Biochemist: The target is a PhoU domain-containing protein from Actinomadura.

Target sequence: MLTALDALADQAEITMKIVRSGLDDLPLSGVVDALEFLMHNVEVLHQMVSAVNERAAQIREREVTERPAGTALETMDAALVTLGYGQETAMSMHRLLSLGRRELVLVDEGEV

Starting minibinder: SKERRKELLERFIKQLKPLIENLQKAIDLLADVVENNPNFSKEETEELLKYIKIARKYIEILKEFVKVLEKS

Modelled complex:
Amino acid sequence: MLTALDALADQAEITMKIVRSGLDDLPLSGVVDALEFLMHNVEVLHQMVSAVNERAAQIREREVTERPAGTALETMDAALVTLGYGQETAMSMHRLLSLGRRELVLVDEGEV
Amino acid sequence: SKERRKELLERFIKQLKPLIENLQKAIDLLADVVENNPNFSKEETEELLKYIKIARKYIEILKEFVKVLEKS
């Protein structure tokens, strides 16, 4: 798990350098390719939020079993609700970008 | 056609920004819980904070990407 996380952190640093260069250093062309690149970044973000949700939920289940009451458990539940919304938000971003990319492809095909 | 592409992108960027803000808020809340909840072991806290750190990096990439698209 930590080795995989280190690889994602390294990937993020490389990706940020590419974005800051204005995407001129990538073999990307057109706005469609930029949206595909953004969709990939949203996929990684969704995976990270989902991993946080899964791990936090596992810890919450242990706490319910071992210590079924307390303020810390209530705070955990509030965070899990918010992260669930966060996970849905990442999915919504991906769907929005996918539809946008598809619509732009249709505009490109009708241009000539 | 470049004008149509720009108009579509502007609309999508406008919709995307509040979604990025909401994700940022969710991650910040979980970080606060993880750092202040006495029921997490030291190892669990470190693990979750590492996930959170990476998620924040990708949120920053999204924010910067939006800025680049707005300028193009």
């Amino acid at each position: 798990m930590l080795t995989a996380l280190d690889a994602l952190a390294d990937q993020a640093e490389i990706t940020m350098k590419i974005v800051r260069s204005g995407l001129d250093d990538l073999p990307l062309s057109g706005v469609v390719d930029a949206l595909e690149f953004l969709m990939h970044n949203v996929e990684v973000l969704h995976q990270m939020v989902s991993a946080v949700n899964e791990r936090a939920a596992q810890i919450r289940e242990r706490e319910v079993t071992e210590r079924p009451a307390g303020t810390a458990l209530e705070t955990m539940d509030a965070a899990l609700v918010t992260l669930g919304y966060g996970q849905e938000t990442a999915m919504s971003m991906h769907r929005l970008l996918s539809l946008g990319r598809r619509e732009l492809v249709l505009v490109d095909e009708g241009e000539v | 056609s470049k004008e149509r592409r720009k108009e579509l992108l502007e609309r999508f960027i406008k919709q995307l920004k509040p979604l990025i803000e909401n994700l940022q808020k969710a991650i910040d809340l979980l970080a606060d819980v993880v750092e202040n909840n006495p029921n997490f072991s030291k190892e669990e806290t470190e693990e979750l904070l590492k996930y959170i750190k990476i998620a924040r990096k990708y949120i920053e990439i999204l924010k910067e990407f939006v800025k680049v698209l707005e300028k193009s």

Structural biologist: All structures and binding outcomes here are predicted rather than measured.

Biochemist: What does R4A+I61A do to the starting binder?

Structural biologist: It ranks lower, so the start stays. Binder I61, on helix 2, rests against target A12, T15 and M16, whereas alanine only grazes that area. Position 4 hardly reaches target V107 either way, so the lost isoleucine is the likelier cause, though the edits aren't separated.

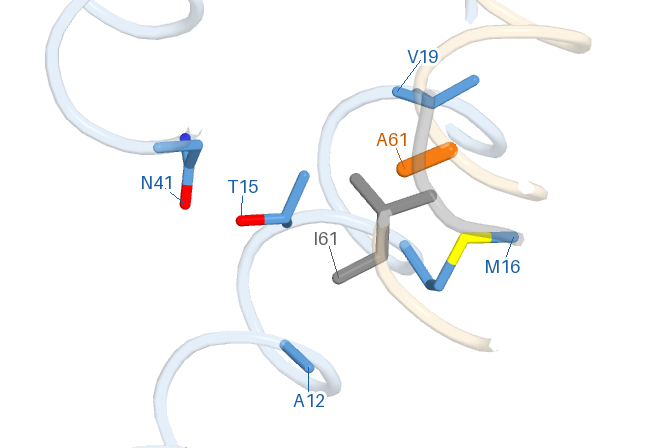
Binder I61A near target A12, T15 and M16, with the old side chain gray, the new one orange and target residues blue. The close-ups each come from a single predicted structure, whose polar contacts are dashed; the text counts only contacts that most of the models share.

Biochemist: What about L8V in the binder?

Structural biologist: Predicted affinity is essentially unchanged, and the edit isn't kept. Valine meets target E103 and L104 as leucine does, suggesting that this helix 1 site tolerates a shorter side chain.

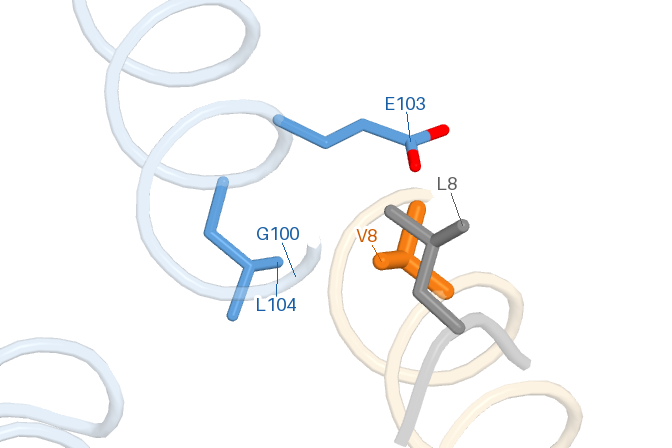
Binder L8V beside target G100, E103 and L104.

Biochemist: And F12I?

Structural biologist: That is a predicted gain, giving a new best design so far. Binder F12 contacts target L96 and G100; isoleucine retains only G100, while binder L48 picks up target V52 elsewhere. The smaller side chain may let the helices settle differently, but the local contacts don't explain the gain.

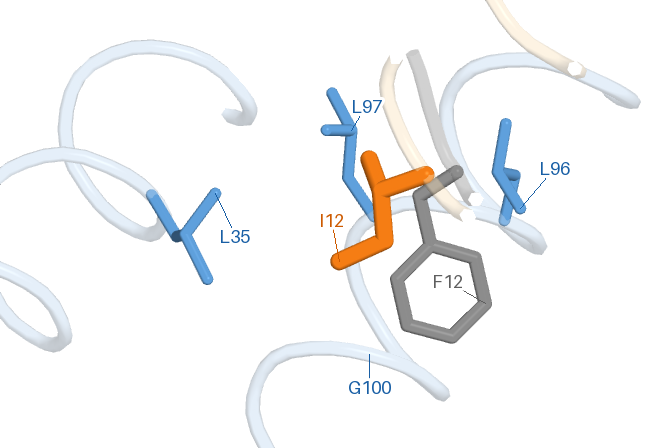
Binder F12I with target L35, L96, L97 and G100.

Biochemist: How does E47Q+Y58F+L69R compare with that?

Structural biologist: Predicted affinity falls, so all are dropped. Binder Q47 loses the salt bridge to target R55. Binder F58 keeps broad ring contacts but lacks the hydroxyl that bonds to the backbone of target L8. Binder R69 pairs with target D24, apparently without making up for those polar losses.

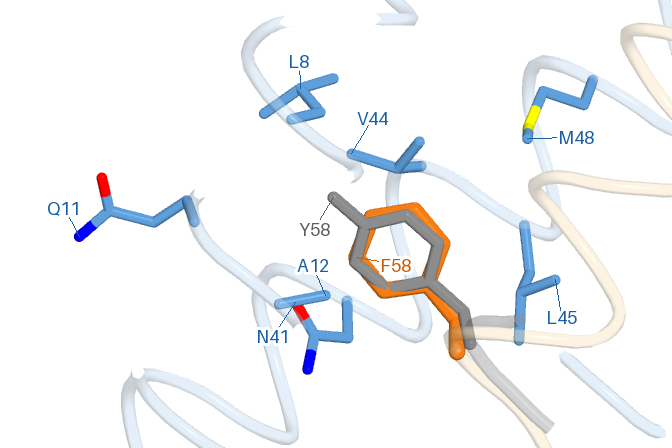
Binder Y58F among target L8, A12, N41, V44 and L45.

Biochemist: What happens with E64F?

Structural biologist: It is computed to be unfavorable, and glutamate stays. Binder E64 lies along target M16, V19 and R20, and the ring gives up M16. A flexible acid may also suit the neighborhood of that arginine better than a rigid aromatic group.

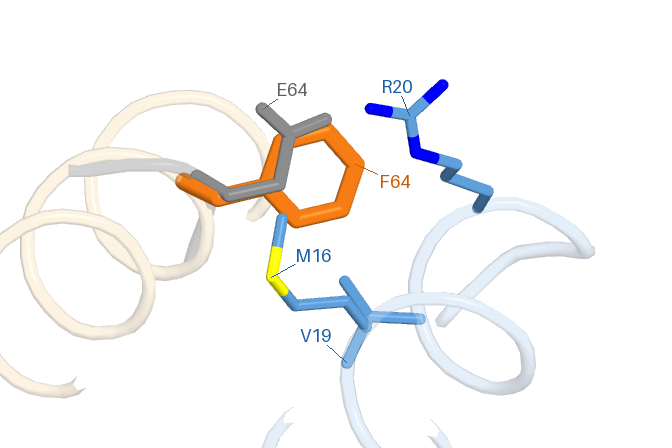
Binder E64F facing target M16, V19 and R20.

Biochemist: And the trial with L8M+L23M+E44W?

Structural biologist: It ranks about level, and nothing carries forward. Binder M8 reaches target V107, and M23 adds target T89 and A90. Binder W44 trades salt bridges with target R55 and R62 for nonpolar contact with A56 and M76. These effects could cancel, or each could be small.

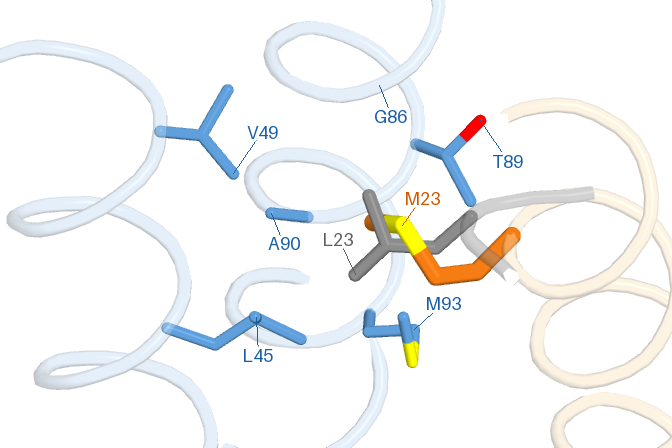
Binder L23M amid target L45, G86, T89, A90 and M93.

Biochemist: Where does Q15E+L19G+F40I land?

Structural biologist: It ranks higher and becomes the best design so far. Binder E15 still meets target L96, and I40, in the loop, still meets target I59 and M76. Glycine at 19 largely gives up target T89, S92 and M93, while binder L16, A26 and L29 gain target L97, L83 and A79, respectively. Helix 1 may sit more snugly, but no single edit can be credited.

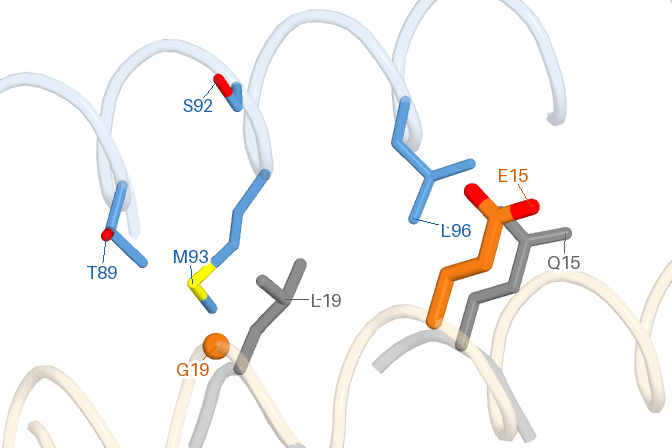
Binder L19G and Q15E near target T89, S92, M93 and L96.

Biochemist: What comes of L23R+I54L?

Structural biologist: A large predicted loss, so neither is kept. Binder R23 bonds to the backbone of target G86, but brings a charge beside target L45 and M93, where leucine and methionine are both tolerated. Binder L54 retains the isoleucine's partners, so I suspect the cost of burying arginine.

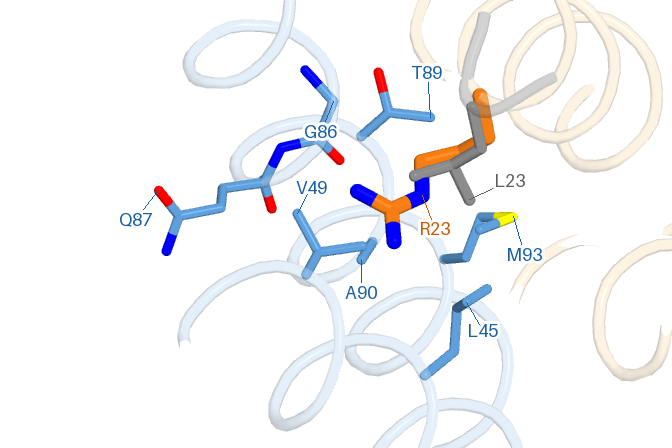
Binder L23R among target L45, G86, T89 and M93.

Biochemist: How about K2R+V33N+E64F?

Structural biologist: That set is expected to hurt and is discarded. Binder V33 covers target T75, M76 and A79, while the polar asparagine holds only T75. Binder position 2 is peripheral either way. E64F again loses target M16, and since it is unfavorable alone, V33N's share is uncertain.

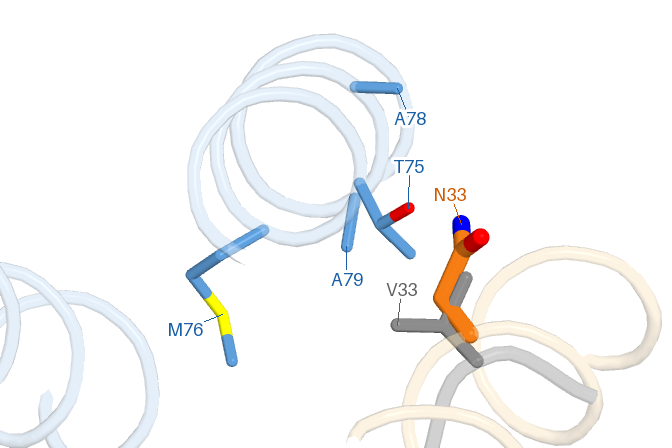
Binder V33N beside target T75, M76 and A79.

Biochemist: And L9G+L30Y+K50M?

Structural biologist: It ranks lower and is set aside. Binder G9 loses target V31, and M50 cannot keep lysine's salt bridge to target D6. Binder Y30 extends beyond target V52 to A56, A79 and L83, but that wider contact may either crowd the site or fail to repay the losses.

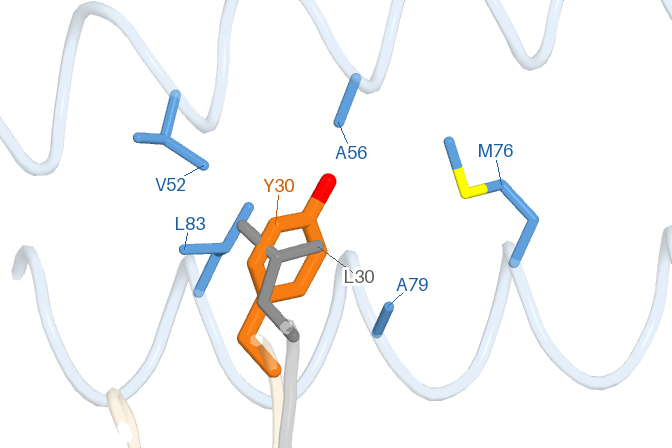
Binder L30Y with target V52, A56, A79 and L83.

Biochemist: What does E44Y+K57S do?

Structural biologist: Predicted affinity falls, leaving the best design so far in place. Binder Y44 replaces a salt bridge to target R62 with a hydrogen bond. Binder S57 loses the bridge to target E13 and only brushes A12. Both edits remove charge pairing, a plausible reason for the loss.

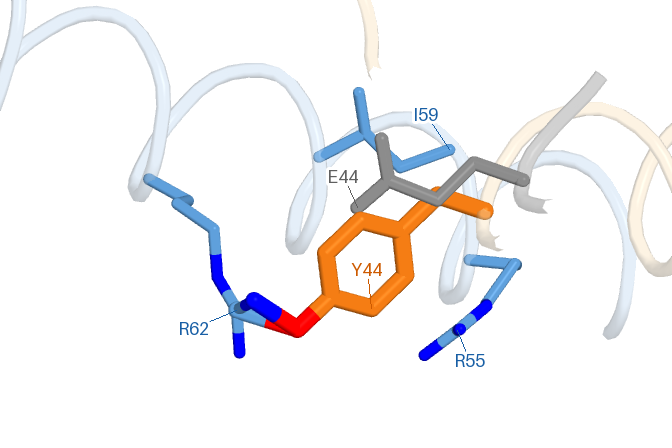
Binder E44Y near target R55, I59 and R62.

Biochemist: How does N22F+F65L fare?

Structural biologist: It is computed to be favorable, and both edits carry forward. Binder N22 scarcely reaches target T89, whereas phenylalanine lies against target T82, Y85 and G86. Binder L65 keeps target V19, F37 and L38 but releases L23 and A34. The new ring at 22 looks the likelier contributor, though it isn't tested alone.

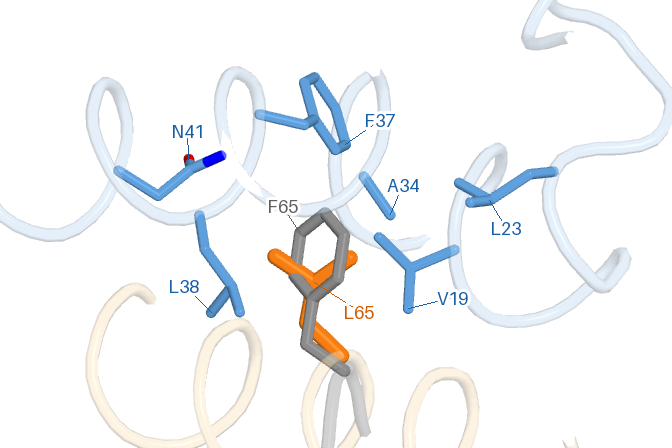
Binder F65L facing target V19, L23, A34, F37 and L38.

Biochemist: What about R4M+R11L+S72E?

Structural biologist: The prediction is about neutral, so they aren't adopted. Binder R4 and R11 lose their salt bridges to target E103, with M4 still against target V107, and position 72 remains marginal. Those bridges may contribute little, as is common for exposed charge pairs.

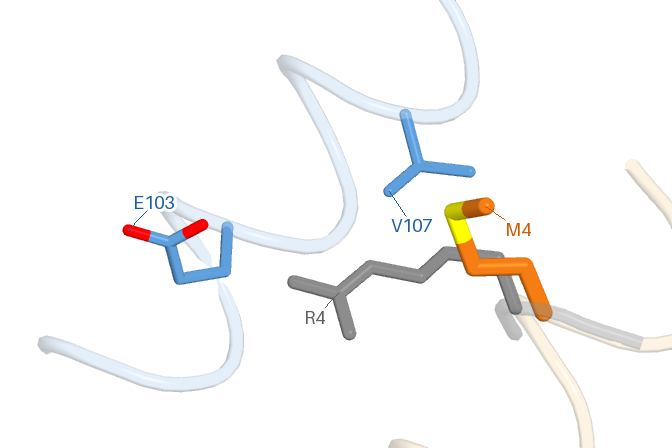
Binder R4M beside target E103 and V107.

Biochemist: And A55R+I61R?

Structural biologist: It ranks far lower and is rejected. The binder can't be placed reliably, so the new contacts are unknown. Beforehand, binder A55 sits near target L45 and M48, and I61 fits against target A12, T15, M16 and N41. Long, charged side chains probably suit one or both sites poorly.

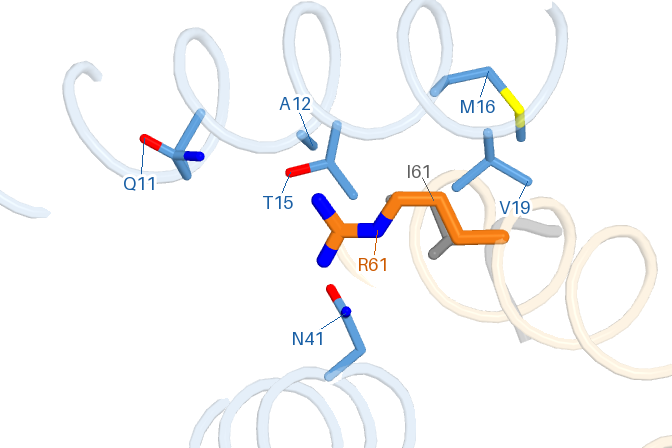
Binder I61R laid onto the earlier design's pose, near target A12, T15, M16 and N41.

Biochemist: What is the effect of A26S?

Structural biologist: Predicted affinity holds roughly steady, and alanine stays. Both side chains contact target T82 and L83, so there seems to be room for a hydroxyl but no clear benefit.

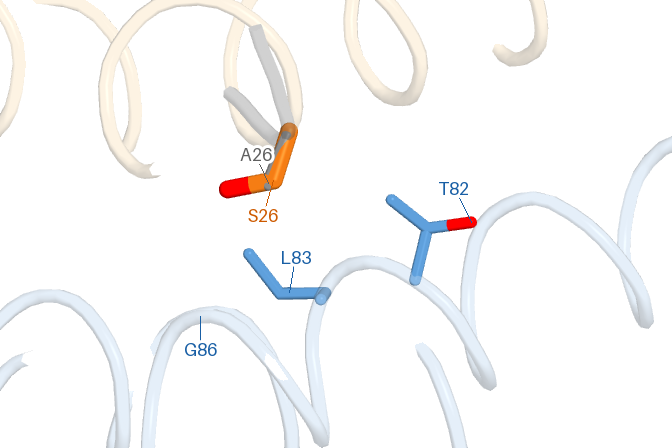
Binder A26S with target T82, L83 and G86.

Biochemist: How does R5E+L65F compare?

Structural biologist: Predicted affinity rises, and both are kept. Binder E5 meets target L104 as arginine does, and the restored F65 shares leucine's partners, target V19, F37 and L38. Binder V68 gains target V19, but the contacts offer no clear explanation, and neither edit is isolated.

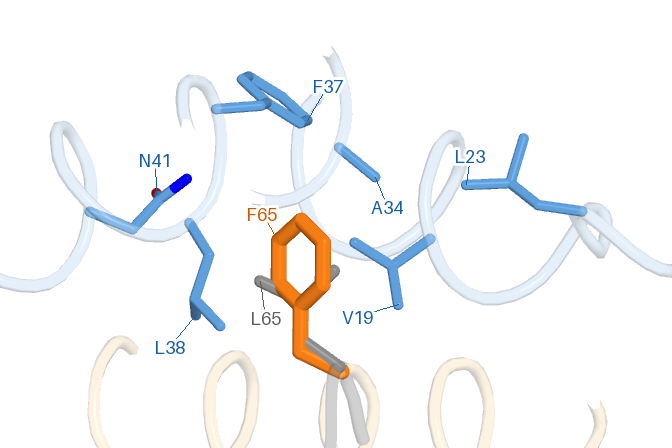
Binder L65F facing target V19, F37 and L38.

Biochemist: Which design is best overall?

Structural biologist: The one carrying R5E+F12I+Q15E+L19G+N22F+F40I. It ranks far higher than the start, with a confidently predicted interface.

Its sequence: SKEREKELLERIIKELKPGIEFLQKAIDLLADVVENNPNISKEETEELLKYIKIARKYIEILKEFVKVLEKS

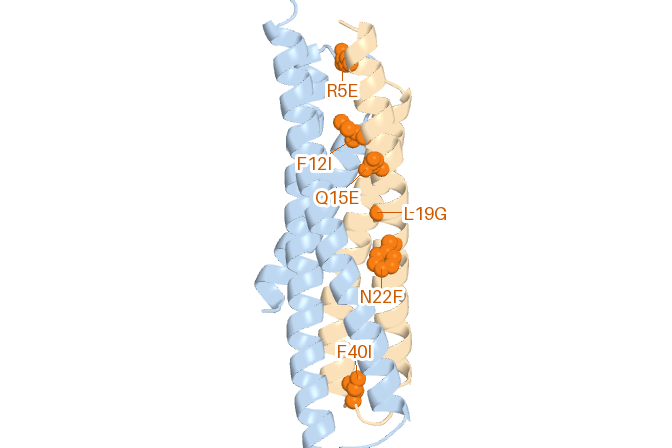
The whole final complex, with the target pale blue, the binder pale orange and side chains that differ from the start as orange spheres.

Biochemist: What does this target want from a binder?

Structural biologist: The predictions favor a largely nonpolar face across both helices. On helix 1, that means isoleucine over phenylalanine at 12, hydrophobic residues at 16 and 23 against target M93, a small residue at 26, and probably a ring at 22 and valine at 33. On helix 2, binder Y51, I54, Y58, I61 and F65 supply aromatic and branched side chains. Around that face, the favored designs pair binder E44, E47 and K57 with target R62, R55 and E13, respectively, while binder N39 hydrogen-bonds from the loop.

The predictions disfavor phenylalanine at 64. With less certainty, because those edits come in groups, they also argue against arginine at 23, 55 or 61, trimming I61 to alanine, and removing the helix 2 salt bridges without compensation.